# Editing a nanobody against a Rothia PqqD family protein

The starting design is a 126-residue nanobody (VHH) that sits with its three binding loops against a mostly helical surface of its target, a PqqD family protein from Rothia.

Target sequence: MEKQIDPLYLRAEHTAFVYETDLDDSQEGSDKLYLANLLTSELLVLEGSGPVIWDLLDEPKTANTLMTQVAETFEVSVETVEGPVLSFLSSLENQGFVQH

Starting nanobody: EVQLQASGGGLVQAGGSLRLSCAASGRTLSYDDMAWFRQAPGKEREFVTAIENFIGSKSYTDSVKGRFTISRDNAKNTVYLEMNSLKPEDTAVYYCATALFVPSDRIGDPEEYDYWGQGTQVTVSS

A model of the two together, with the target as the first chain:
């Protein structure tokens, strides 16, 4: 039998982040989250469900746990979120905001 | 009941500009992937542009790149399409569409979208 190992995803070290509403109260209703990688100076703005996934990474989690929590949050099937969530995690990793 | 209302169409001369709006009721769009499609008479519905969830990535069909800009205002529950340098071949009914978690490689597939507006006519005269 083949044993599968699920790596843990976590926020990369040296990442700073701030919600737009914390910077500017006049932006009520904003869902934007600003990320900065302090080693590379890469900047990224998360919107929509991006900040939700970032919040879920406040502790390390497997991709399966993340997908399950996202599916529960949005009341959809895990199959619906699997592709989009994995693609998003890969993008964050390529830009230096997430590691596993 | 979810409803998408597309508006802002009209008659414009070639080279002109229009701004389309798609406002939603019955559903908060802030977590959705949002797209514009268009359908010219006698043709199949075709993808124009999308703004994706997560990081707001924008996709455009080749014929509109550099001329059209998609944007959204989540506080107003509305997605926009700014159209500049309009050409007669842009004449069509424009439809907005939304869904949660559309796969990025299928962002241009109308079957992936759950909610559709009734469309707004754009006519570009020469």
């Amino acid at each position: 039998m083949e044993k599968q190992i699920d790596p843990l995803y976590l926020r990369a070290e040296h990442t700073a982040f701030v919600y737009e509403t914390d910077l500017d109260d006049s932006q009520e209703g904003s869902d934007k989250l600003y990320l900065a990688n302090l080693l590379t100076s890469e900047l990224l703005v998360l919107e929509g469900s991006g900040p939700v996934i970032w919040d879920l990474l406040d502790e390390p989690k497997t991709a399966n746990t993340l997908m399950t929590q996202v599916a529960e949050t949005f009341e959809v099937s895990v199959e619906t979120v699997e592709g989009p969530v994995l693609s998003f995690l890969s993008s964050l990793e390529n830009q230096g905001f997430v590691q596993h | 009941e979810v409803q998408l209302q597309a508006s802002g169409g009209g008659l414009v001369q070639a080279g002109g500009s229009l701004r389309l709006s798609c406002a939603a009721s019955g559903r908060t769009l802030s977590y959705d992937d949002m797209a514009w499609f268009r359908q010219a008479p006698g043709k199949e519905r075709e993808f124009v542009t999308a703004i994706e969830n997560f990081i707001g990535s924008k996709s455009y069909t080749d014929s509109v790149k550099g001329r059209f800009t998609i944007s959204r205002d989540n506080a107003k529950n509305t997605v926009y399409l700014e159209m500049n340098s309009l050409k007669p071949e842009d004449t069509a009914v424009y439809y907005c569409a939304t869904a949660l978690f559309v796969p990025s490689d299928r962002i241009g597939d109308p079957e992936e979208y759950d909610y559709w507006g009734q469309g707004t006519q754009v006519t570009v005269s020469s």

Residues are numbered sequentially along each chain, not by an antibody scheme. All structures and changes in binding here are predictions, not measurements.

In CDR1, the binder's Tyr31 lies against the target's Gly48, Ser49 and Phe74. In CDR2, Asn53 hydrogen-bonds to target Ser49, Phe54 settles among helical residues, and Ile55 meets Leu44 and Leu46 on a target strand. In CDR3, Leu100 rests on target Phe74, while Phe101 covers a largely nonpolar patch nearby. From the framework, Arg72 forms a salt bridge with target Glu47, and Asn74 hydrogen-bonds to target Asp31.

Each trial edits the template, meaning the best design so far, and is judged against it.

## Trial 1: Ser30Arg and Leu100Arg

Would you expect Ser30Arg with Leu100Arg to destabilise the complex? No, the complex is likely stabilised, and both edits enter the template.

The binder's Ser30 only grazes the target's Asp31 and Gly48. Arg30 reaches further, lying against Asp31 and hydrogen-bonding to the backbone of target Gly29. In CDR3, Arg100 gives up leucine's firm contact and just brushes target Phe74 and Thr80. Added positive charge may suit this acidic target, but the two edits cannot be credited separately.

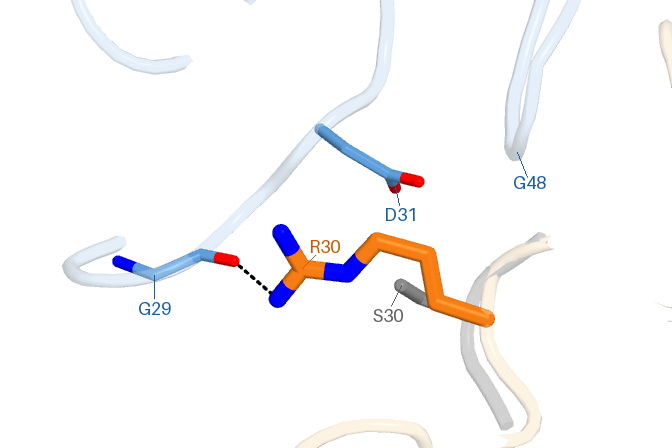
Ser30Arg, with the old side chain in gray, the new one in orange and the target's Gly29, Asp31 and Gly48 in blue. In every panel, a dashed line is a polar contact in that particular model; the text follows the consensus of the predictions, so the two can differ.

## Trial 2: Phe54Trp and Val102Pro

Would swapping the template for the Phe54Trp, Val102Pro variant improve our hit? No, the prediction is a setback, so the template stays.

Trp54 keeps the backbone hydrogen bond to target Glu47 and most of phenylalanine's neighbours, but loses Gly50. Pro102 drops valine's faint touch on target Pro84. Elsewhere, the binder's Arg72 loses its salt bridge, and Phe101 leaves target Val70 and Val76. Either the larger ring or the constraining proline could be shifting the fit.

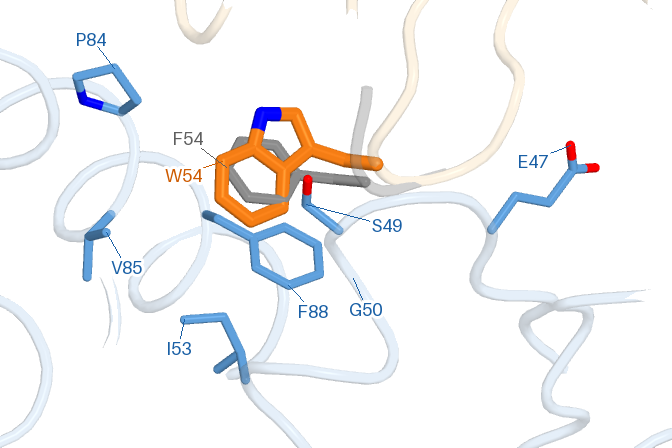
Phe54Trp near the target's Glu47, Gly50, Ile53, Pro84 and Phe88.

## Trial 3: Pro103Tyr

What is your best estimate: does Pro103Tyr strengthen, weaken or preserve binding? It roughly preserves it, by this estimate, and the template is unchanged.

Proline at this CDR3 position hardly reaches target Pro84, whereas tyrosine lays its ring over Gly83 and Pro84. The binder's Phe54 and Phe101 also pick up target Val85. The contacts do not explain why this extra packing brings no clear gain.

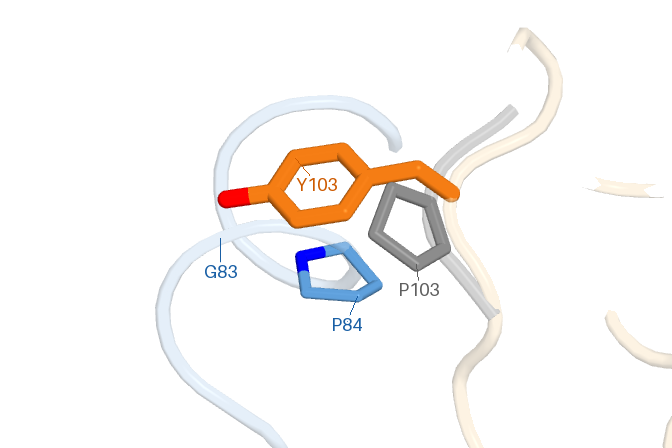
Pro103Tyr beside the target's Gly83 and Pro84.

## Trial 4: Tyr31Leu and Val102Glu

Does the Tyr31Leu, Val102Glu variant gain or lose affinity? It loses a great deal of predicted affinity and is set aside.

The variant cannot be placed reliably on the target, so only the old contacts are informative. Leucine removes the ring that spans target Gly48, Ser49 and Phe74, and glutamate puts a charge where valine skims target Pro84. Either could be responsible.

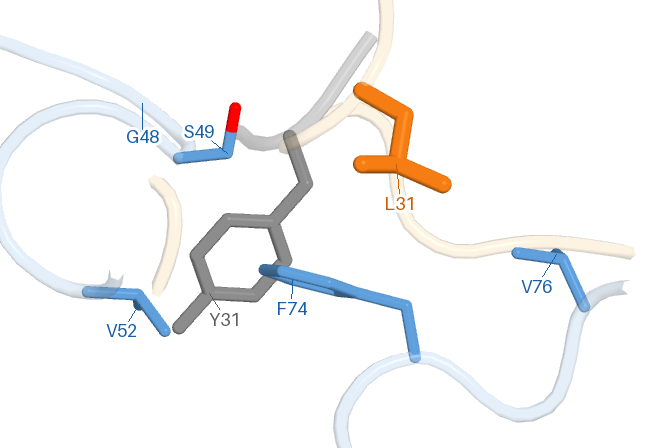
Tyr31Leu near the target's Gly48, Ser49 and Phe74.

## Trial 5: Gly56Lys and Phe101Val

Is Gly56Lys with Phe101Val affinity-enhancing, affinity-reducing or affinity-neutral? It is predicted to be strongly affinity-reducing, and neither edit is kept.

Again, no trustworthy model of the complex emerges. In the template, Phe101 touches the target's Ser49, Val70, Phe74, Val76, Val81 and Pro84, a spread that valine seems too short to cover. Lysine also adds bulk to CDR2 where glycine passes close to target Glu47, so the cause remains uncertain.

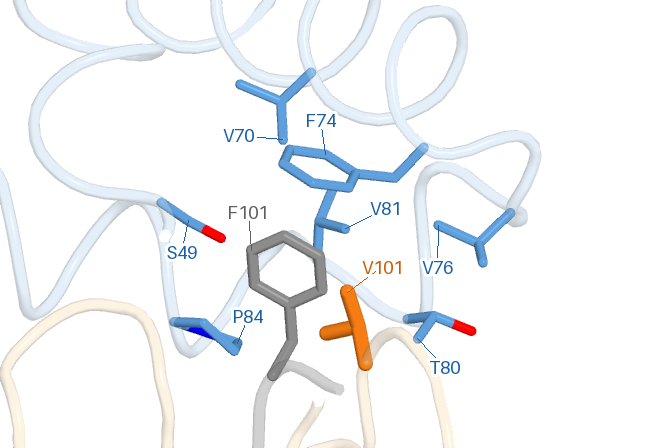
Phe101Val among the target's Val70, Phe74, Val76, Val81 and Pro84.

## Trial 6: Phe54Tyr and Ile55Glu

Should Phe54Tyr with Ile55Glu destabilise the complex? Yes, it is likely destabilised, and the template stands.

Tyr54 gains a hydrogen bond to the backbone of target Pro84 but no longer lies against Ser49 or Gly50. Glu55 keeps target Leu46 and loses Leu44, while the binder's Asn53 rearranges its bonding to Ser49. A carboxylate is a poor partner for leucines, which may contribute, and the new hydrogen bond evidently does not offset the pair's costs.

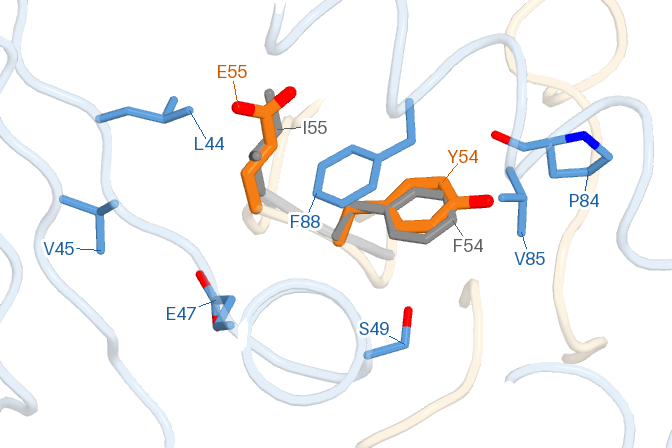
Phe54Tyr and Ile55Glu near the target's Leu44, Glu47, Pro84 and Phe88.

## Trial 7: Phe101Leu and Val102Leu

Would the Phe101Leu, Val102Leu variant make a better hit than the template? No, it is a large predicted setback and is dropped.

Leu101 holds only target Val81 and Pro84, losing Ser49, Val70, Phe74 and Val76. Leu102, like valine, scarcely meets Pro84. The binder's Tyr31 also loses Ser49, and new contacts from Asn53, Arg100 and Pro103 do not compensate. The shrunken footprint at 101 is the likelier cause, suggesting that hydrophobicity alone is not enough there.

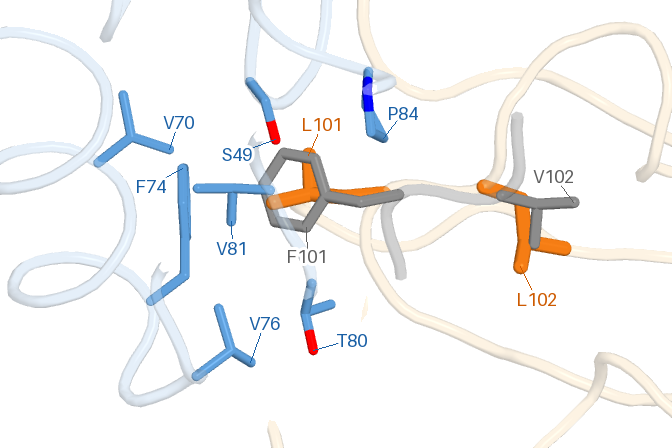
Phe101Leu and Val102Leu near the target's Val70, Phe74, Val81 and Pro84.

## Trial 8: Phe54Tyr and Ile55Lys

Do you estimate that Phe54Tyr with Ile55Lys strengthens, weakens or preserves binding? It weakens it greatly, by this estimate, so the template remains.

No dependable pose is found. The variant differs from that of trial 6 only in having lysine instead of glutamate at 55, so lysine appears the less tolerated of the two alongside Tyr54. Both put charge where isoleucine meets the target's leucines, but the contacts cannot say why lysine fares worse.

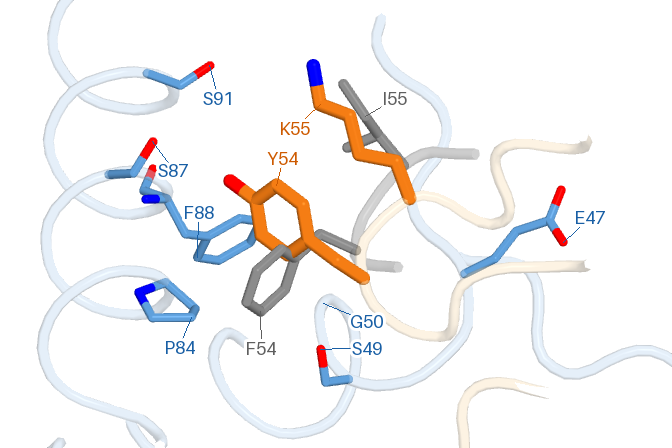
Phe54Tyr and Ile55Lys near the target's Glu47, Pro84, Phe88 and Ser91.

## Trial 9: Phe54Glu

Can you tell whether Phe54Glu gains or loses affinity? It loses affinity in the prediction and is not carried forward.

The backbone hydrogen bond to target Glu47 survives, as it needs no particular side chain. Glutamate, however, retains only Phe88 of the ring's packing partners, abandoning Ser49, Gly50, Ile53 and Pro84. The binder's Ile55 trades target Leu46 for Phe88, and Phe101 trades Val76 for Thr80. This lone edit suggests that the hollow prefers nonpolar bulk to a charge.

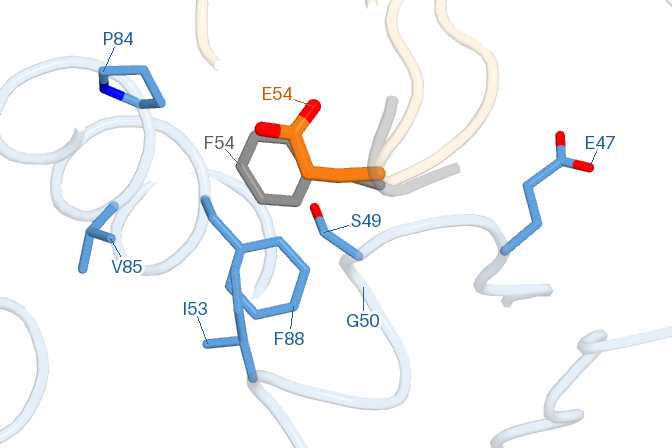
Phe54Glu among the target's Ser49, Gly50, Ile53, Pro84 and Phe88.

## Trial 10: Ile55Met

How would you categorise Ile55Met: affinity-enhancing, affinity-reducing or affinity-neutral? It is predicted to be affinity-enhancing, and Met55 joins the template.

Methionine keeps isoleucine's contacts with target Leu44 and Leu46 and adds Phe88. Its longer, unbranched, flexible side chain probably lets it bridge strand and helix while staying nonpolar, unlike the glutamate and lysine tried here.

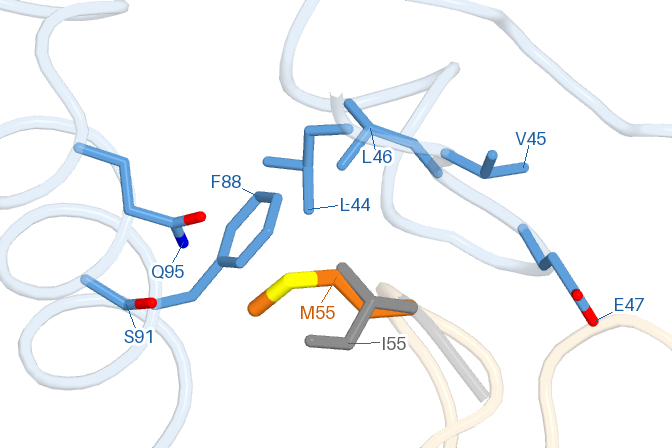
Ile55Met beside the target's Leu44, Leu46 and Phe88.

## Trial 11: Tyr31Ser

Would you expect Tyr31Ser to destabilise the complex? Yes, it is likely destabilised by a large margin, and tyrosine stays.

Ser31 still touches target Phe74 but loses Gly48 and Ser49. A new hydrogen bond from the binder's Arg100 to the Phe74 backbone does not make up for it. Serine has a hydroxyl too, so the missing ingredient is probably the broad ring, which can lie flat against a glycine.

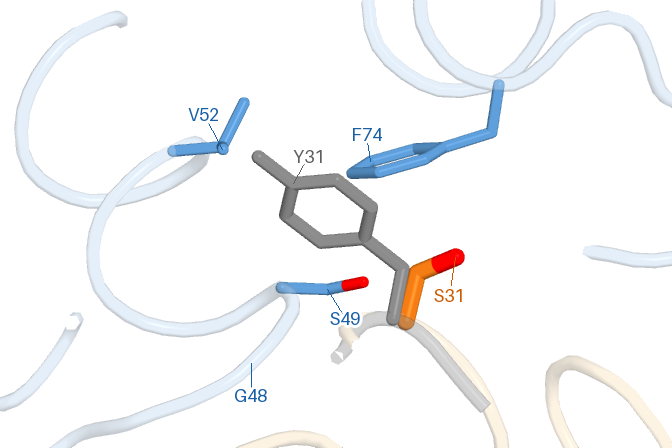
Tyr31Ser near the target's Gly48, Ser49 and Phe74.

## Trial 12: Tyr31Asp and Gly56Asn

Would replacing the template with the Tyr31Asp, Gly56Asn variant improve the hit? No, a major setback is predicted, and both edits are discarded.

The modelling gives no convincing placement. Aspartate removes the ring from target Gly48, Ser49 and Phe74 and brings negative charge to an acidic protein. Trial 11 suggests that losing the ring could suffice, though replacing the binder's Gly56, beside target Glu47, may add to the damage.

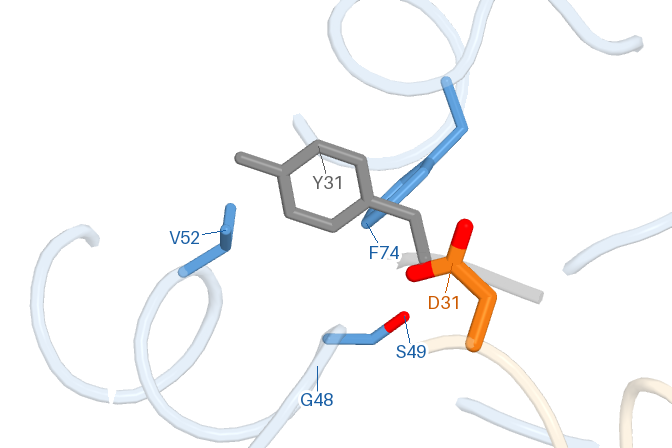
Tyr31Asp near the target's Gly48, Ser49 and Phe74.

## Trial 13: Phe101Val

By your estimate, does Phe101Val alone strengthen, weaken or preserve binding? It is predicted to weaken it sharply, so phenylalanine is retained.

Val101 reaches only target Thr80 and Val81, losing Ser49, Val70, Phe74, Val76 and Pro84. The disturbance spreads: the binder's Tyr31 leaves Ser49, Asn53 changes its bonding, and Phe54 loses its backbone bond to Glu47. Phe54 and Met55 find target Val70 and Leu92 respectively, without rescuing the result. The ring at 101 seems to seat the whole interface, and its removal could account for trial 5.

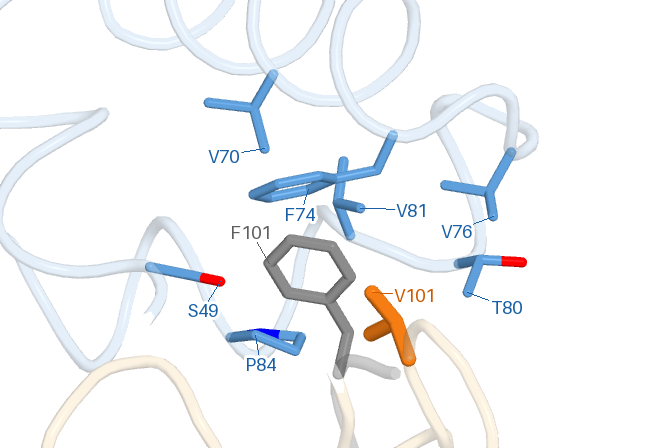
Phe101Val among the target's Val70, Phe74, Thr80, Val81 and Pro84.

## Trial 14: Phe54Ile and Val102Phe

Does the Phe54Ile, Val102Phe variant gain affinity or lose it? It loses computed affinity, leaving the template as it is.

Ile54 keeps the Glu47 backbone bond and most of its packing, apart from target Ser49. Phe102, despite its size, only skims target Pro84. The binder's Arg30 gains Gly48, but Met55 loses Leu44, and Phe101 loses Val70 and Val76. Either edit might be unsettling these neighbours.

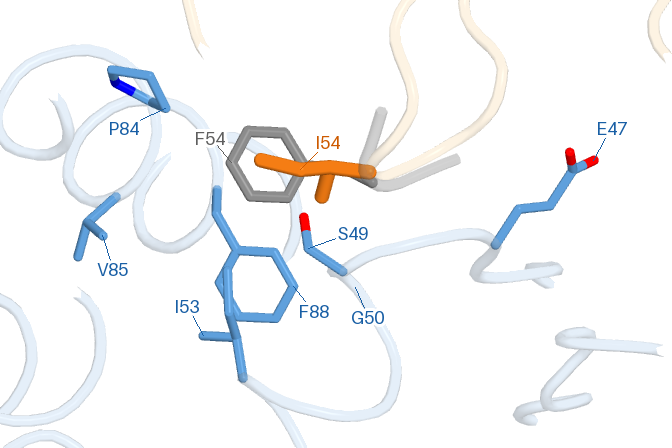
Phe54Ile among the target's Ser49, Gly50, Ile53, Pro84 and Phe88.

## Trial 15: Pro103Tyr and Ile107Leu

Would you class Pro103Tyr with Ile107Leu as affinity-enhancing, affinity-reducing or affinity-neutral? The pair is predicted to be affinity-enhancing, and both edits enter the template.

Tyr103 again covers target Gly83 and Pro84, which proline hardly reaches. Neither isoleucine nor leucine at 107 makes steady contact with the target. In CDR2, Asn53 reorganises its hydrogen bonds to target Ser49, and Phe54 gains a backbone bond to Gly50. Pro103Tyr alone was about neutral in trial 3, before Met55 arrived. Leu107 may help indirectly by shaping CDR3, or tyrosine may suit the newer template better.

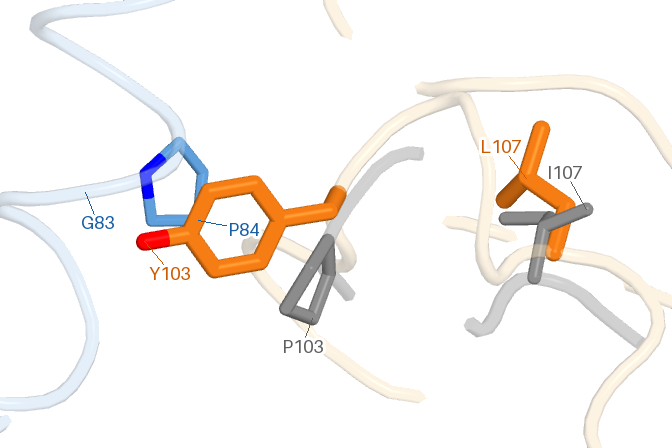
Pro103Tyr and Ile107Leu, shown with the target's Gly83 and Pro84.

## Trial 16: Val102Ile

Is Val102Ile likely to destabilise the complex? No, predicted stability stays about the same, and the template keeps valine.

Both side chains are nonpolar and branched near the backbone, and both merely brush target Pro84. The extra carbon apparently finds nothing useful to touch.

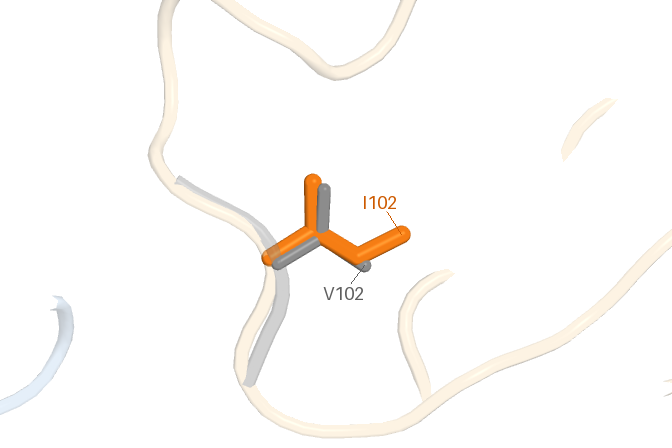
Val102Ile, with no target residue close enough to be drawn.

## Trial 17: Tyr31Asp and Phe101Tyr

Would switching to the Tyr31Asp, Phe101Tyr variant improve our hit? No, the prediction is a severe setback, and the template is kept.

The variant has no reliable pose. Aspartate again removes the ring spanning target Gly48, Ser49 and Phe74, while Tyr101 adds a hydroxyl in a mostly nonpolar patch. Since every replacement of the binder's Tyr31 has accompanied a large predicted loss, this trial cannot show whether Tyr101 alone would be tolerated.

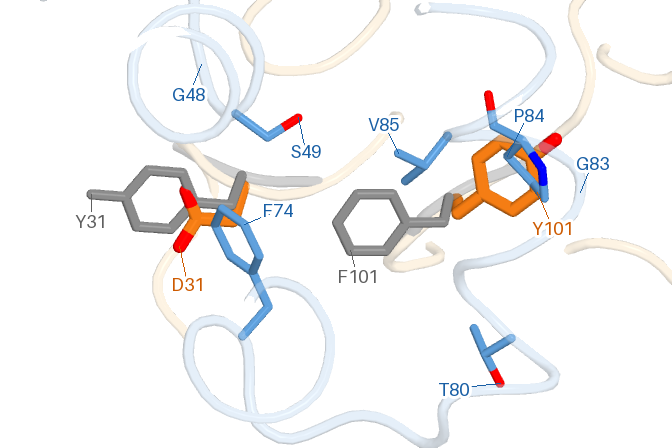
Tyr31Asp and Phe101Tyr laid onto the earlier design's pose, near the target's Gly48, Ser49, Phe74 and Pro84.

## The final design

The best design comes from trial 15 and carries Ser30Arg, Ile55Met, Leu100Arg, Pro103Tyr and Ile107Leu. It is predicted to bind far better than the starting design, with a confidently modelled interface.

Final nanobody: EVQLQASGGGLVQAGGSLRLSCAASGRTLRYDDMAWFRQAPGKEREFVTAIENFMGSKSYTDSVKGRFTISRDNAKNTVYLEMNSLKPEDTAVYYCATARFVYSDRLGDPEEYDYWGQGTQVTVSS

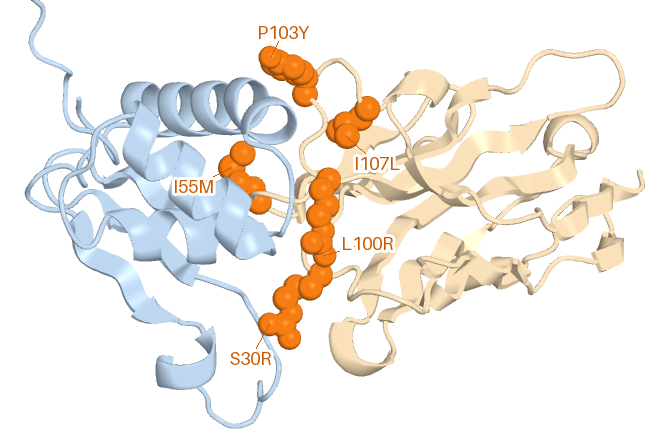
The whole final complex, with the target in pale blue, the binder in pale orange and the side chains that differ from the start as orange spheres.

## What this target wants

The predictions favor an aromatic core on the binder: Tyr31 across target Gly48, Ser49 and Phe74, Phe101 in the patch between Val70, Phe74 and Pro84, and Phe54 against Ile53, Pro84 and Phe88. Beside these, they favor a long, nonpolar methionine at 55, linking the target's Leu44 and Leu46 to Phe88.

Polar contacts surround this core. The binder's Asn53 bonds to target Ser49, the Phe54 backbone to Glu47 and Gly50, Arg72 to Glu47, and Asn74 to Asp31. Arg30 and Arg100 are favored as a pair, the first lying against target Asp31 and the second ending up bonded to the Phe74 backbone. Tyr103 over target Gly83 and Pro84 is favored in company with Leu107, while position 102 offers little contact to build on.

Above all, the predictions argue against smaller, nonaromatic side chains at 31 or 101. They also disfavor glutamate at 54 and, on the less direct evidence of paired edits, other replacements at 54, charge at 55 and loss of the glycine at 56.